# Mutating a nanobody against phosphopantothenoylcysteine decarboxylase

The nanobody covered a mixed surface on a plant phosphopantothenoylcysteine decarboxylase: a helix bearing acidic and hydrophobic side chains, a stretch of accessible backbone leading into a pair of prolines, and part of the helix at the end of the chain.

Target sequence: MQTKQVNVSPRKPHILLAASGSVAAIKFSNICRCFCEWAEINEVATKASLHFIDRASLPKDVTLCTDEDEWSSWKKIGDSVLHIELRRWADIMIIAPLSANTLAKIACGLGDNLLTCIVRAWDYNKPLFVAPAMNTFMWNNPFSERHLMSIDELGISIIPPISKSLACGDYGNGAMAEPSQIYSTVRLF

Starting nanobody: QVQLQESGGGLVQPGGSLRLSCAASGFDFSLYWMNWVRQAPEKGLEWVSAISQYGGRKYYKDSVKGRFTVSRDNAKNTLYLQMNSLKPEDAAQYYCAKSDLGGGFGIDYRGQGTQVTVSS

In silico complex, binder last:
């Protein structure tokens, strides 16, 4: 099977860029910047990821949606549902970082926050990429393999994590792929 | 550093079977899609099959569907191709190949290959 096709589009691709709770979310703004010239971006962040995202460094013209935004955007019958609107809008979804906790939720079909509700309603004819990010002990845990197998079967594309020196002086696999690697992987798809 | 070692090729009669293996080292095998590609004399490289990181998705060239089965054992860092009902047009040098994403797409590295010959 070949997935490489270059089509001329009359509009920029719509990318839904999401972060879950990992220290790798400090790189979230860099990922966003990689895609800004090529694509229109909306951003989604879990509550946990907001501790790590430098909101001041995000591009000013890109909307960041949170769980509170979904709650506040629906006030009466007939109002749009934010996770459905974002799912409809997106051509591509990218979850970077994908934390171990969010991986488990997605693998089990949980829809308990904005990010997981979008995935729970996702149209799998559209690409969904994840860039896992977790400490090496979590990465090596048997649940990680089990959950990665599950999302692989759903058709979710897994961008391989990398090895990095840890603060304790050890080497370990599980660090998020670099923003440029995430960008190039998505562009070549 | 990346090493891919193919084995299991040989001479078979039409309708016969072979099982190819590919031992991988020098990288974390479970992180990558793996592919089988082949090259017959005076022909270009032809994609045969792909398998996702955990075997959730398997793809085949139309001409081998139903006859070939790709599989992997991540605990043994080994890729397999079971080839049944072999035809003369399947004769080729077979290579396993590592790619970051998607079958046939962005192939980064391949092994030295193993020869499959089909003759009566």
């Amino acid at each position: 099977m070949q997935t490489k096709q270059v089509n001329v589009s009359p509009r920029k691709p719509h990318i839904l860029l999401a972060a879950s709770g990992s220290v790798a979310a400090i790189k979230f703004s860099n990922i966003c910047r990689c895609f800004c010239e090529w694509a229109e971006i909306n951003e989604v962040a879990t509550k946990a990821s907001l501790h790590f995202i430098d909101r001041a460094s995000l591009p000013k013209d890109v909307t960041l949606c949170t769980d509170e935004d979904e709650w506040s955007s629906w006030k009466k019958i007939g109002d749009s549902v934010l996770h459905i609107e974002l799912r409809r809008w997106a051509d591509i979804m990218i979850i970077a970082p994908l934390s171990a906790n969010t991986l488990a939720k997605i693998a089990c079909g949980l829809g308990d926050n904005l990010l997981t509700c979008i995935v729970r309603a996702w149209d799998y004819n559209k690409p969904l990429f994840v860039a896992p990010a977790m400490n090496t002990f979590m990465w090596n845990n048997p649940f990680s393999e089990r959950h990665l197998m599950s999302i692989d079967e759903l058709g979710i594309s897994i961008i391989p994590p990398i090895s990095k020196s840890l603060a304790c002086g050890d080497y370990g696999n599980g660090a998020m792929a670099e923003p440029s690697q995430i960008y190039s992987t998505v562009r070549l798809f | 550093q990346v090493q891919l070692q193919e084995s299991g090729g040989g001479l078979v009669q039409p309708g016969g079977s072979l099982r190819l293996s590919c031992a991988a080292s020098g990288f974390d095998f479970s992180l990558y899609w793996m592919n089988w590609v082949r090259q017959a004399p005076e022909k270009g490289l032809e994609w045969v099959s792909a398998i996702s990181q955990y075997g959730g998705r398997k793809y085949y060239k139309d001409s081998v569907k139903g006859r070939f089965t790709v599989s992997r054992d991540n605990a043994k860092n080994t890729l397999y191709l079971q080839m049944n009902s072999l035809k003369p047009e399947d004769a080729a040098q077979y290579y396993c190949a590592k790619s970051d994403l998607g079958g046939g797409f962005g192939i980064d590295y391949r092994g030295q290959g193993t020869q499959v010959t089909v003759s009566s």

All structures and binding effects here came from computation, not measurement. Numbering is sequential along each chain and follows no antibody scheme.

In the starting complex, binder CDR2 gathered around target D152, hydrogen-bonding to it through S52, Y54, G56 and R57, while binder Q53 bonded to the backbone of target I158. In CDR1, L31 and Y32 lay against target P160, and in CDR3, L101 rested on target F129, T185 and F189. This nanobody was the first working design, meaning the best so far and the parent of each new mutant.

## 1. L31Y

In the model, L31Y moved binding downward relative to the working design. The CDR1 leucine had nestled against target W139, P160 and P161. Aromatic rings often suit such a patch, but this mutant could not be placed reliably, so its contacts offered no explanation.

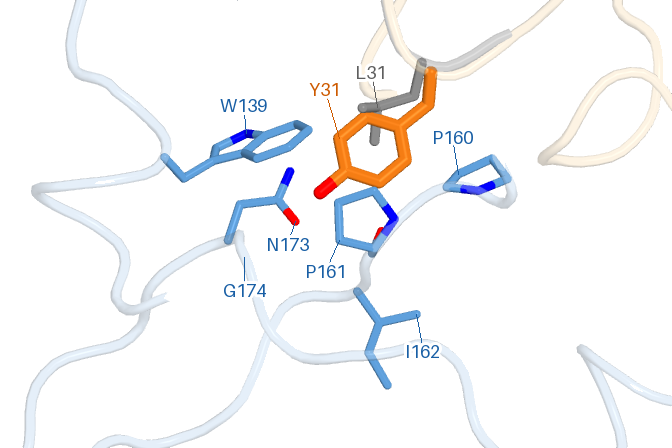
L31Y laid onto the earlier pose, with the old side chain gray, the new one orange, and target residues including W139, P160 and P161 blue. Here and below, any dashes link polar atoms that lie close in one sampled model; the text goes by what most predictions agree on, which may be fewer bonds.

## 2. D100E, G103S and F105L

Against the working design, the mutant with D100E, G103S and F105L roughly tied on predicted affinity. In CDR3, D100 had grazed target P160, F105 had grazed target L188, and G103 had no lasting partner. None of the replacements held a contact, so little seemed gained or lost, and they were not kept.

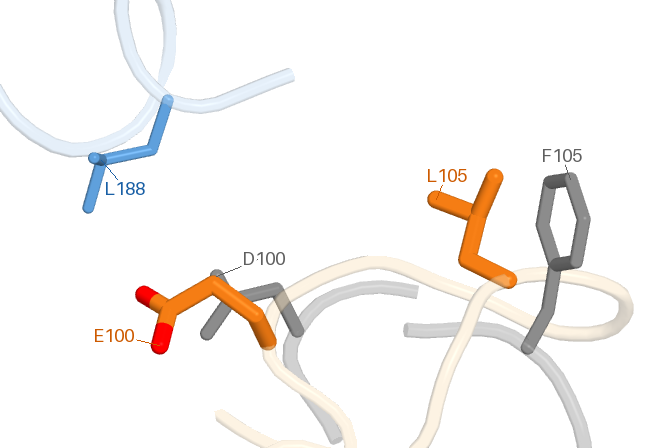
F105L and D100E with target L188, the old binder laid onto the new pose.

## 3. R57L

R57L was predicted to make binding weaker. The CDR2 arginine had formed a salt bridge with target D152 and hydrogen bonds to the backbone of target D152, G155 and I156. The mutant's placement was uncertain, but a leucine side chain can supply none of these bonds, which probably accounted for the loss.

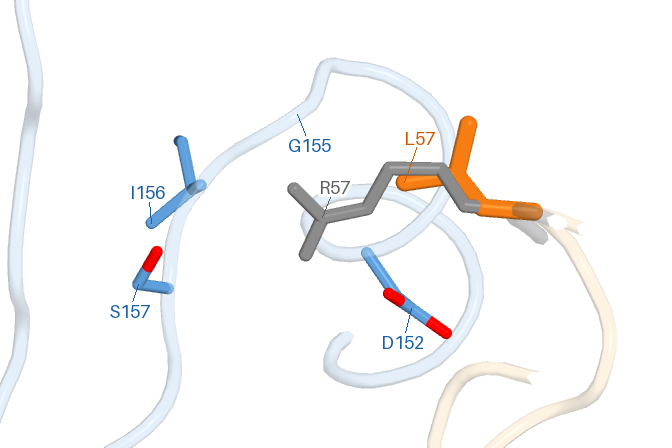
R57L overlaid on the earlier pose, beside target D152, G155 and I156.

## 4. L31I

Computationally, the binder carrying L31I bound less well than the working design. No trustworthy pose showed whether isoleucine retained leucine's contacts with target W139, P160 and P161. The two are similar in size and hydrophobicity, so branching closer to the backbone may have spoiled the fit.

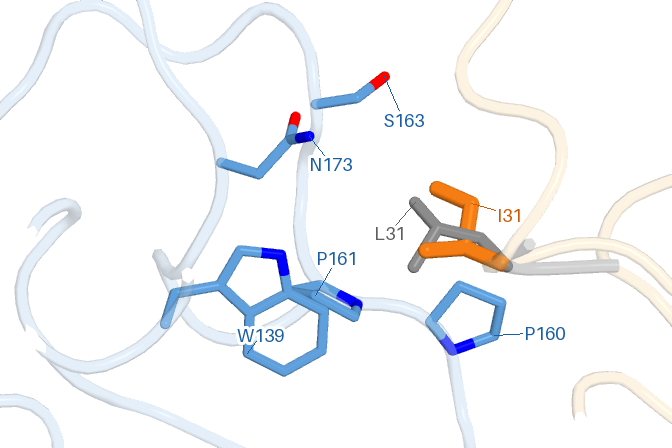
L31I with target W139, P160 and P161.

## 5. D28P, Y54Q and G56N

For D28P, Y54Q and G56N together, the computed verdict on binding was unfavorable. Binder D28 had only brushed target N173, but Y54 had lain along target E145, L148, M149 and D152, and the backbones of Y54 and G56 had bonded to that aspartate. The new geometry was unresolved. Stiffening CDR1, removing the ring or replacing the glycine could each have hurt.

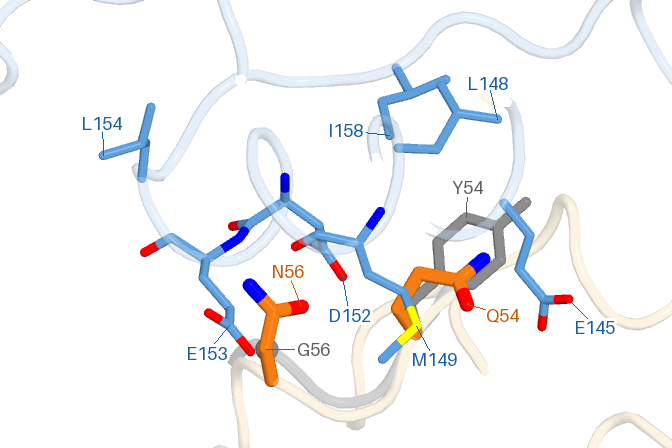
Y54Q and G56N set onto the earlier pose, with target E145, L148, M149 and D152.

## 6. S52D

Predicted engagement of the target waned with S52D. The serine in CDR2 had hydrogen-bonded to target D152. The mutant had no dependable pose, but the likely trouble was a carboxylate facing another carboxylate where a hydroxyl donor had been.

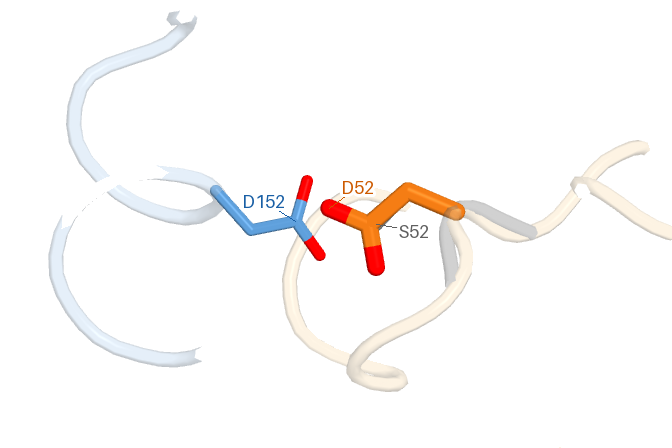
S52D superimposed on the earlier pose, next to target D152.

## 7. D28T

According to the model, D28T lowered binding relative to the working design. This CDR1 aspartate had made only glancing contact with target N173, and the threonine mutant could not be positioned with confidence. So marginal a contact did not explain the loss.

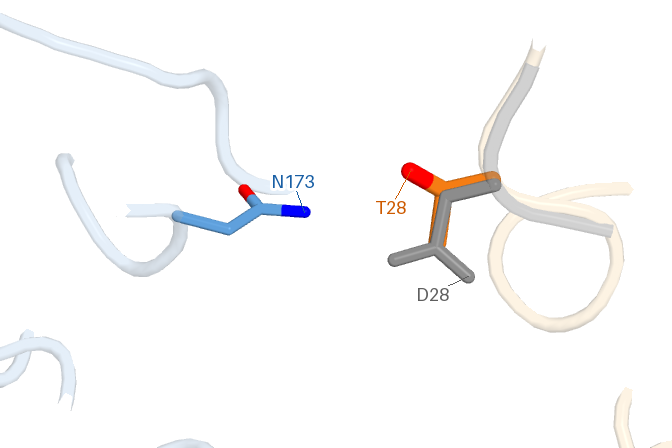
D28T laid onto the earlier pose, near target N173.

## 8. Y54I

Against the working design, the Y54I mutant lost on predicted affinity. The CDR2 tyrosine had spread across the target helix at E145, L148, M149 and D152. Where isoleucine would sit remained unclear, but a short, branched side chain probably could not cover the same surface.

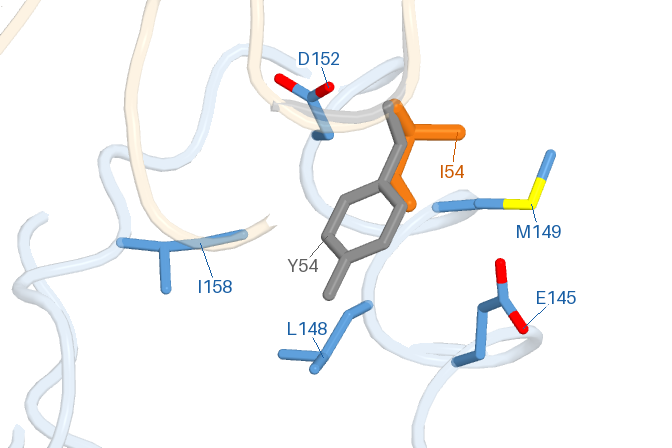
Y54I overlaid on the earlier pose, with target E145, L148, M149 and D152.

## 9. D28F, S52T and G55Q

Together, D28F, S52T and G55Q made modelled binding weaker. Binder D28 had skimmed target N173, while G55 had skimmed target D152 and S52 had bonded to it. No reliable arrangement emerged for the mutant. Extra bulk in CDR2 may have crowded the aspartate, though the CDR1 change could equally have been responsible.

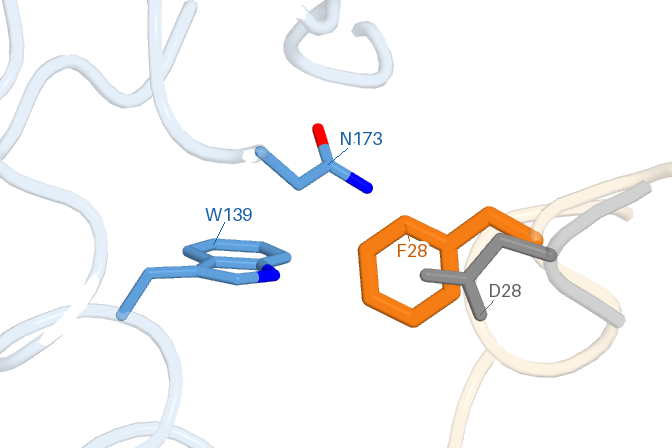
D28F set onto the earlier pose, with target W139 and N173.

## 10. G56L

In the calculation, the binder carrying G56L bound less favorably than the working design. The glycine had offered its backbone to target D152, and the mutant's contacts could not be assigned. Glycine permits turns that other residues strain to make, so leucine may have distorted this part of CDR2.

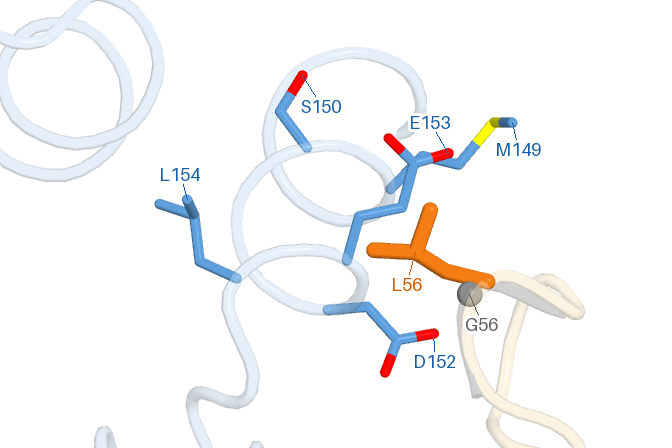
G56L superimposed on the earlier pose, beside target M149, D152 and E153.

## 11. Y54F

For Y54F, the predicted binding verdict was unfavorable. Phenylalanine kept the ring that had covered target L148 and M149 and lacked only the hydroxyl, yet gave no convincing pose. The hydroxyl apparently mattered, although the contacts did not show why, since tyrosine's bond to target D152 came from its backbone.

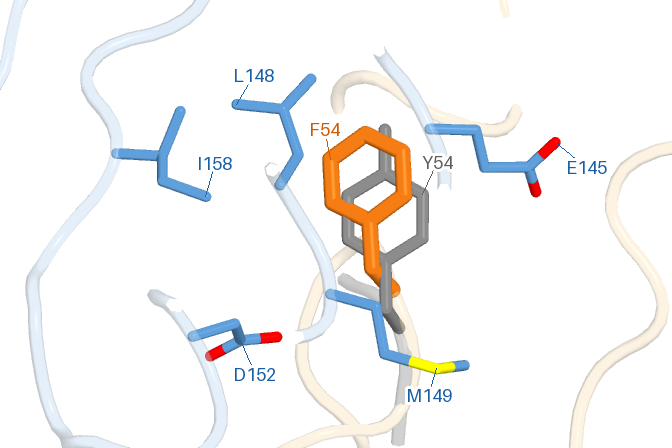
Y54F with target E145, L148, M149 and D152.

## 12. G56D

Modelled engagement of the target fell off with G56D. The fate of the glycine's backbone bond to target D152 was unknown because the complex was poorly defined. Repulsion from the acidic helix may have contributed, but neutral leucine had also lost here, suggesting a need for glycine itself. The starting nanobody remained the working design.

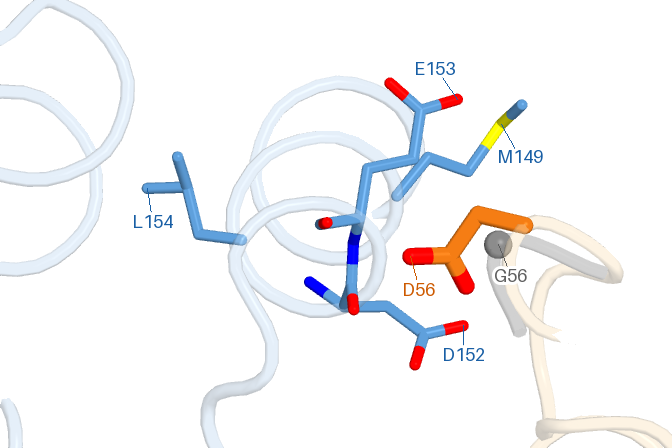
G56D laid onto the earlier pose, near target M149, D152 and E153.

## 13. R57Q

In the model, R57Q moved binding upward relative to the working design. Glutamine gave up the salt bridge and the bond to the backbone of target G155, but still lay against that glycine and hydrogen-bonded to target D152 and the I156 backbone. Elsewhere, binder L31 lost its packing with target P160, as did binder Y54 with target E145.

Taken with R57L, this suggested that the position needed hydrogen bonding more than charge, although the contacts did not explain why glutamine surpassed arginine. R57Q was carried forward.

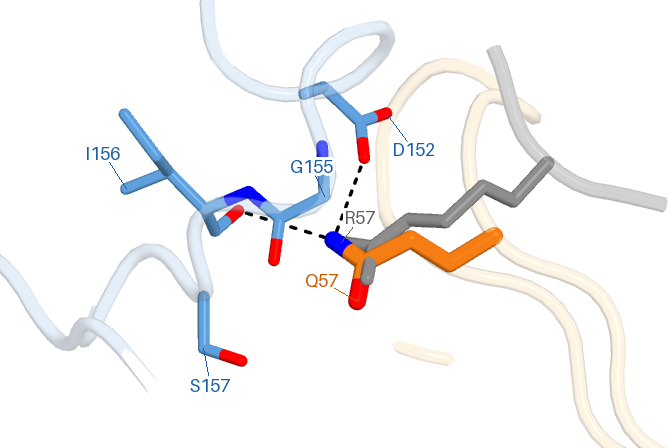
R57Q with target D152, G155 and I156.

## 14. L31Y, D100L and G106E

Against the working design, the mutant with L31Y, D100L and G106E won on predicted affinity. Binder L31 had by now packed only against target W139, whereas tyrosine hydrogen-bonded to that residue and covered it along with target P160 and P161. In CDR3, D100 had grazed target Q181, and L100 found no regular partner. Binder E106 reached target L188, which the glycine had not, while binder L101 lost its contact there.

L31Y alone had lost in the starting nanobody, so its fit may have depended on R57Q or the accompanying mutations. None of the three could be credited separately, and all entered the working design.

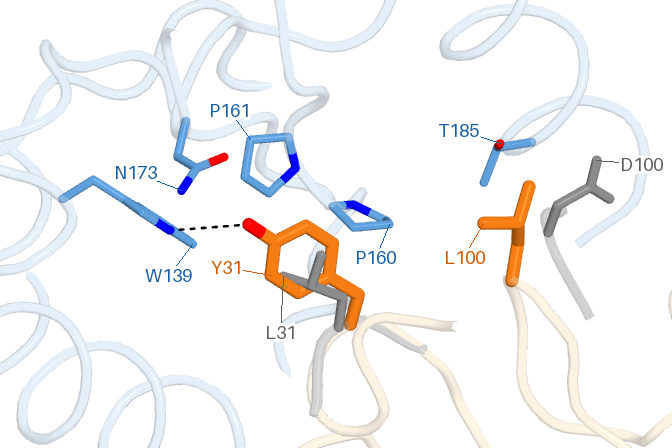
L31Y and D100L with target W139, P160, P161 and T185.

## 15. Q57N, L101G and E106G

Q57N, L101G and E106G together made predicted binding far weaker, and the pose shifted. The shorter N57 still bonded to target D152 but no longer engaged target G155 or I156. At binder position 101, packing against target T185 gave way to a backbone hydrogen bond, and G106 lost the contact with target L188. Shortening side chains in both loops probably removed too much support, though the blame could not be apportioned. The mutant was dropped.

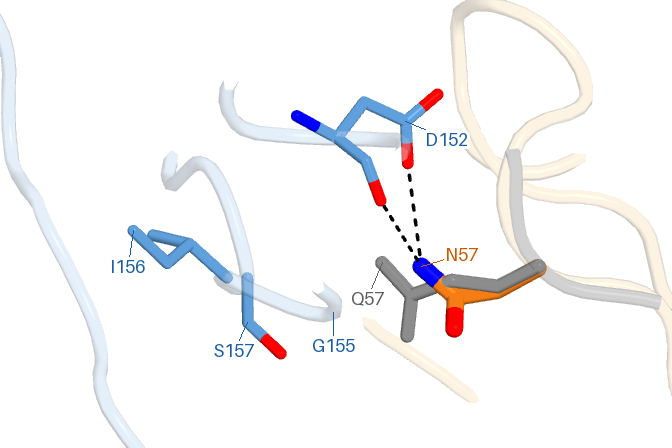
Q57N with target D152, G155 and I156.

## 16. G103S

Predicted engagement of the target intensified greatly with G103S. The CDR3 glycine had held no persistent contact, whereas serine hydrogen-bonded to the backbone of target I158. New packing also appeared between binder W33 and target F189, framework W47 and target M1, and binder L101 and target S184, suggesting that the bond helped seat the nanobody more broadly.

The same serine had found no partner in mutant 2, alongside D100E and F105L in the starting background, so its benefit apparently depended on context. This time it was kept.

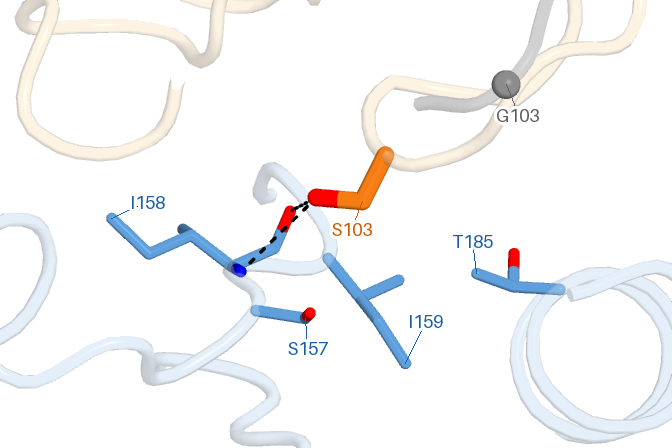
G103S with target S157, I158, I159 and T185, the old binder laid onto the new pose.

## The resulting nanobody

Mutant 16 was the best overall, carrying L31Y, R57Q, D100L, G103S and G106E. It was predicted to bind far better than the starting nanobody, with a confidently modelled interface.

Final sequence: QVQLQESGGGLVQPGGSLRLSCAASGFDFSYYWMNWVRQAPEKGLEWVSAISQYGGQKYYKDSVKGRFTVSRDNAKNTLYLQMNSLKPEDAAQYYCAKSLLGSGFEIDYRGQGTQVTVSS

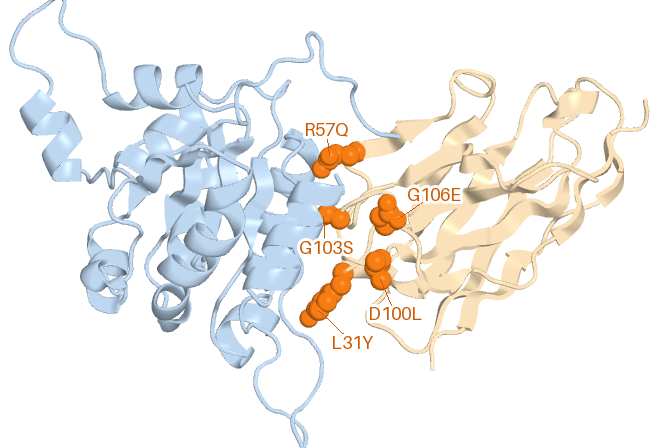
The whole final complex, with the target pale blue, the binder pale orange and the side chains that differ from the start as orange spheres.

## What this target wanted from a binder

The predictions favored a CDR2 that surrounded target D152 with neutral hydrogen-bonding groups: serine at 52, glycine backbone at 55 and 56, and a glutamine at 57 long enough to reach target I156 too. Tyrosine at binder position 54 suited target L148 and M149 better than isoleucine or phenylalanine did. The backbone of target I158 took polar partners, binder Q53 and S103, and adding that serine to the improved background gave the largest predicted gain from a single mutation.

Around this center, the favored combination placed binder Y31 over target W139 and the prolines, with L101 and E106 long enough to pack against target S184 and L188. The predictions argued against acidic residues at binder positions 52 and 56, leucine at 56 or 57, isoleucine at 31, threonine in place of D28, and shortening 57, 101 and 106 together. They supported Y31 and S103 only in suitable company, so both are best judged with the rest of the interface in place.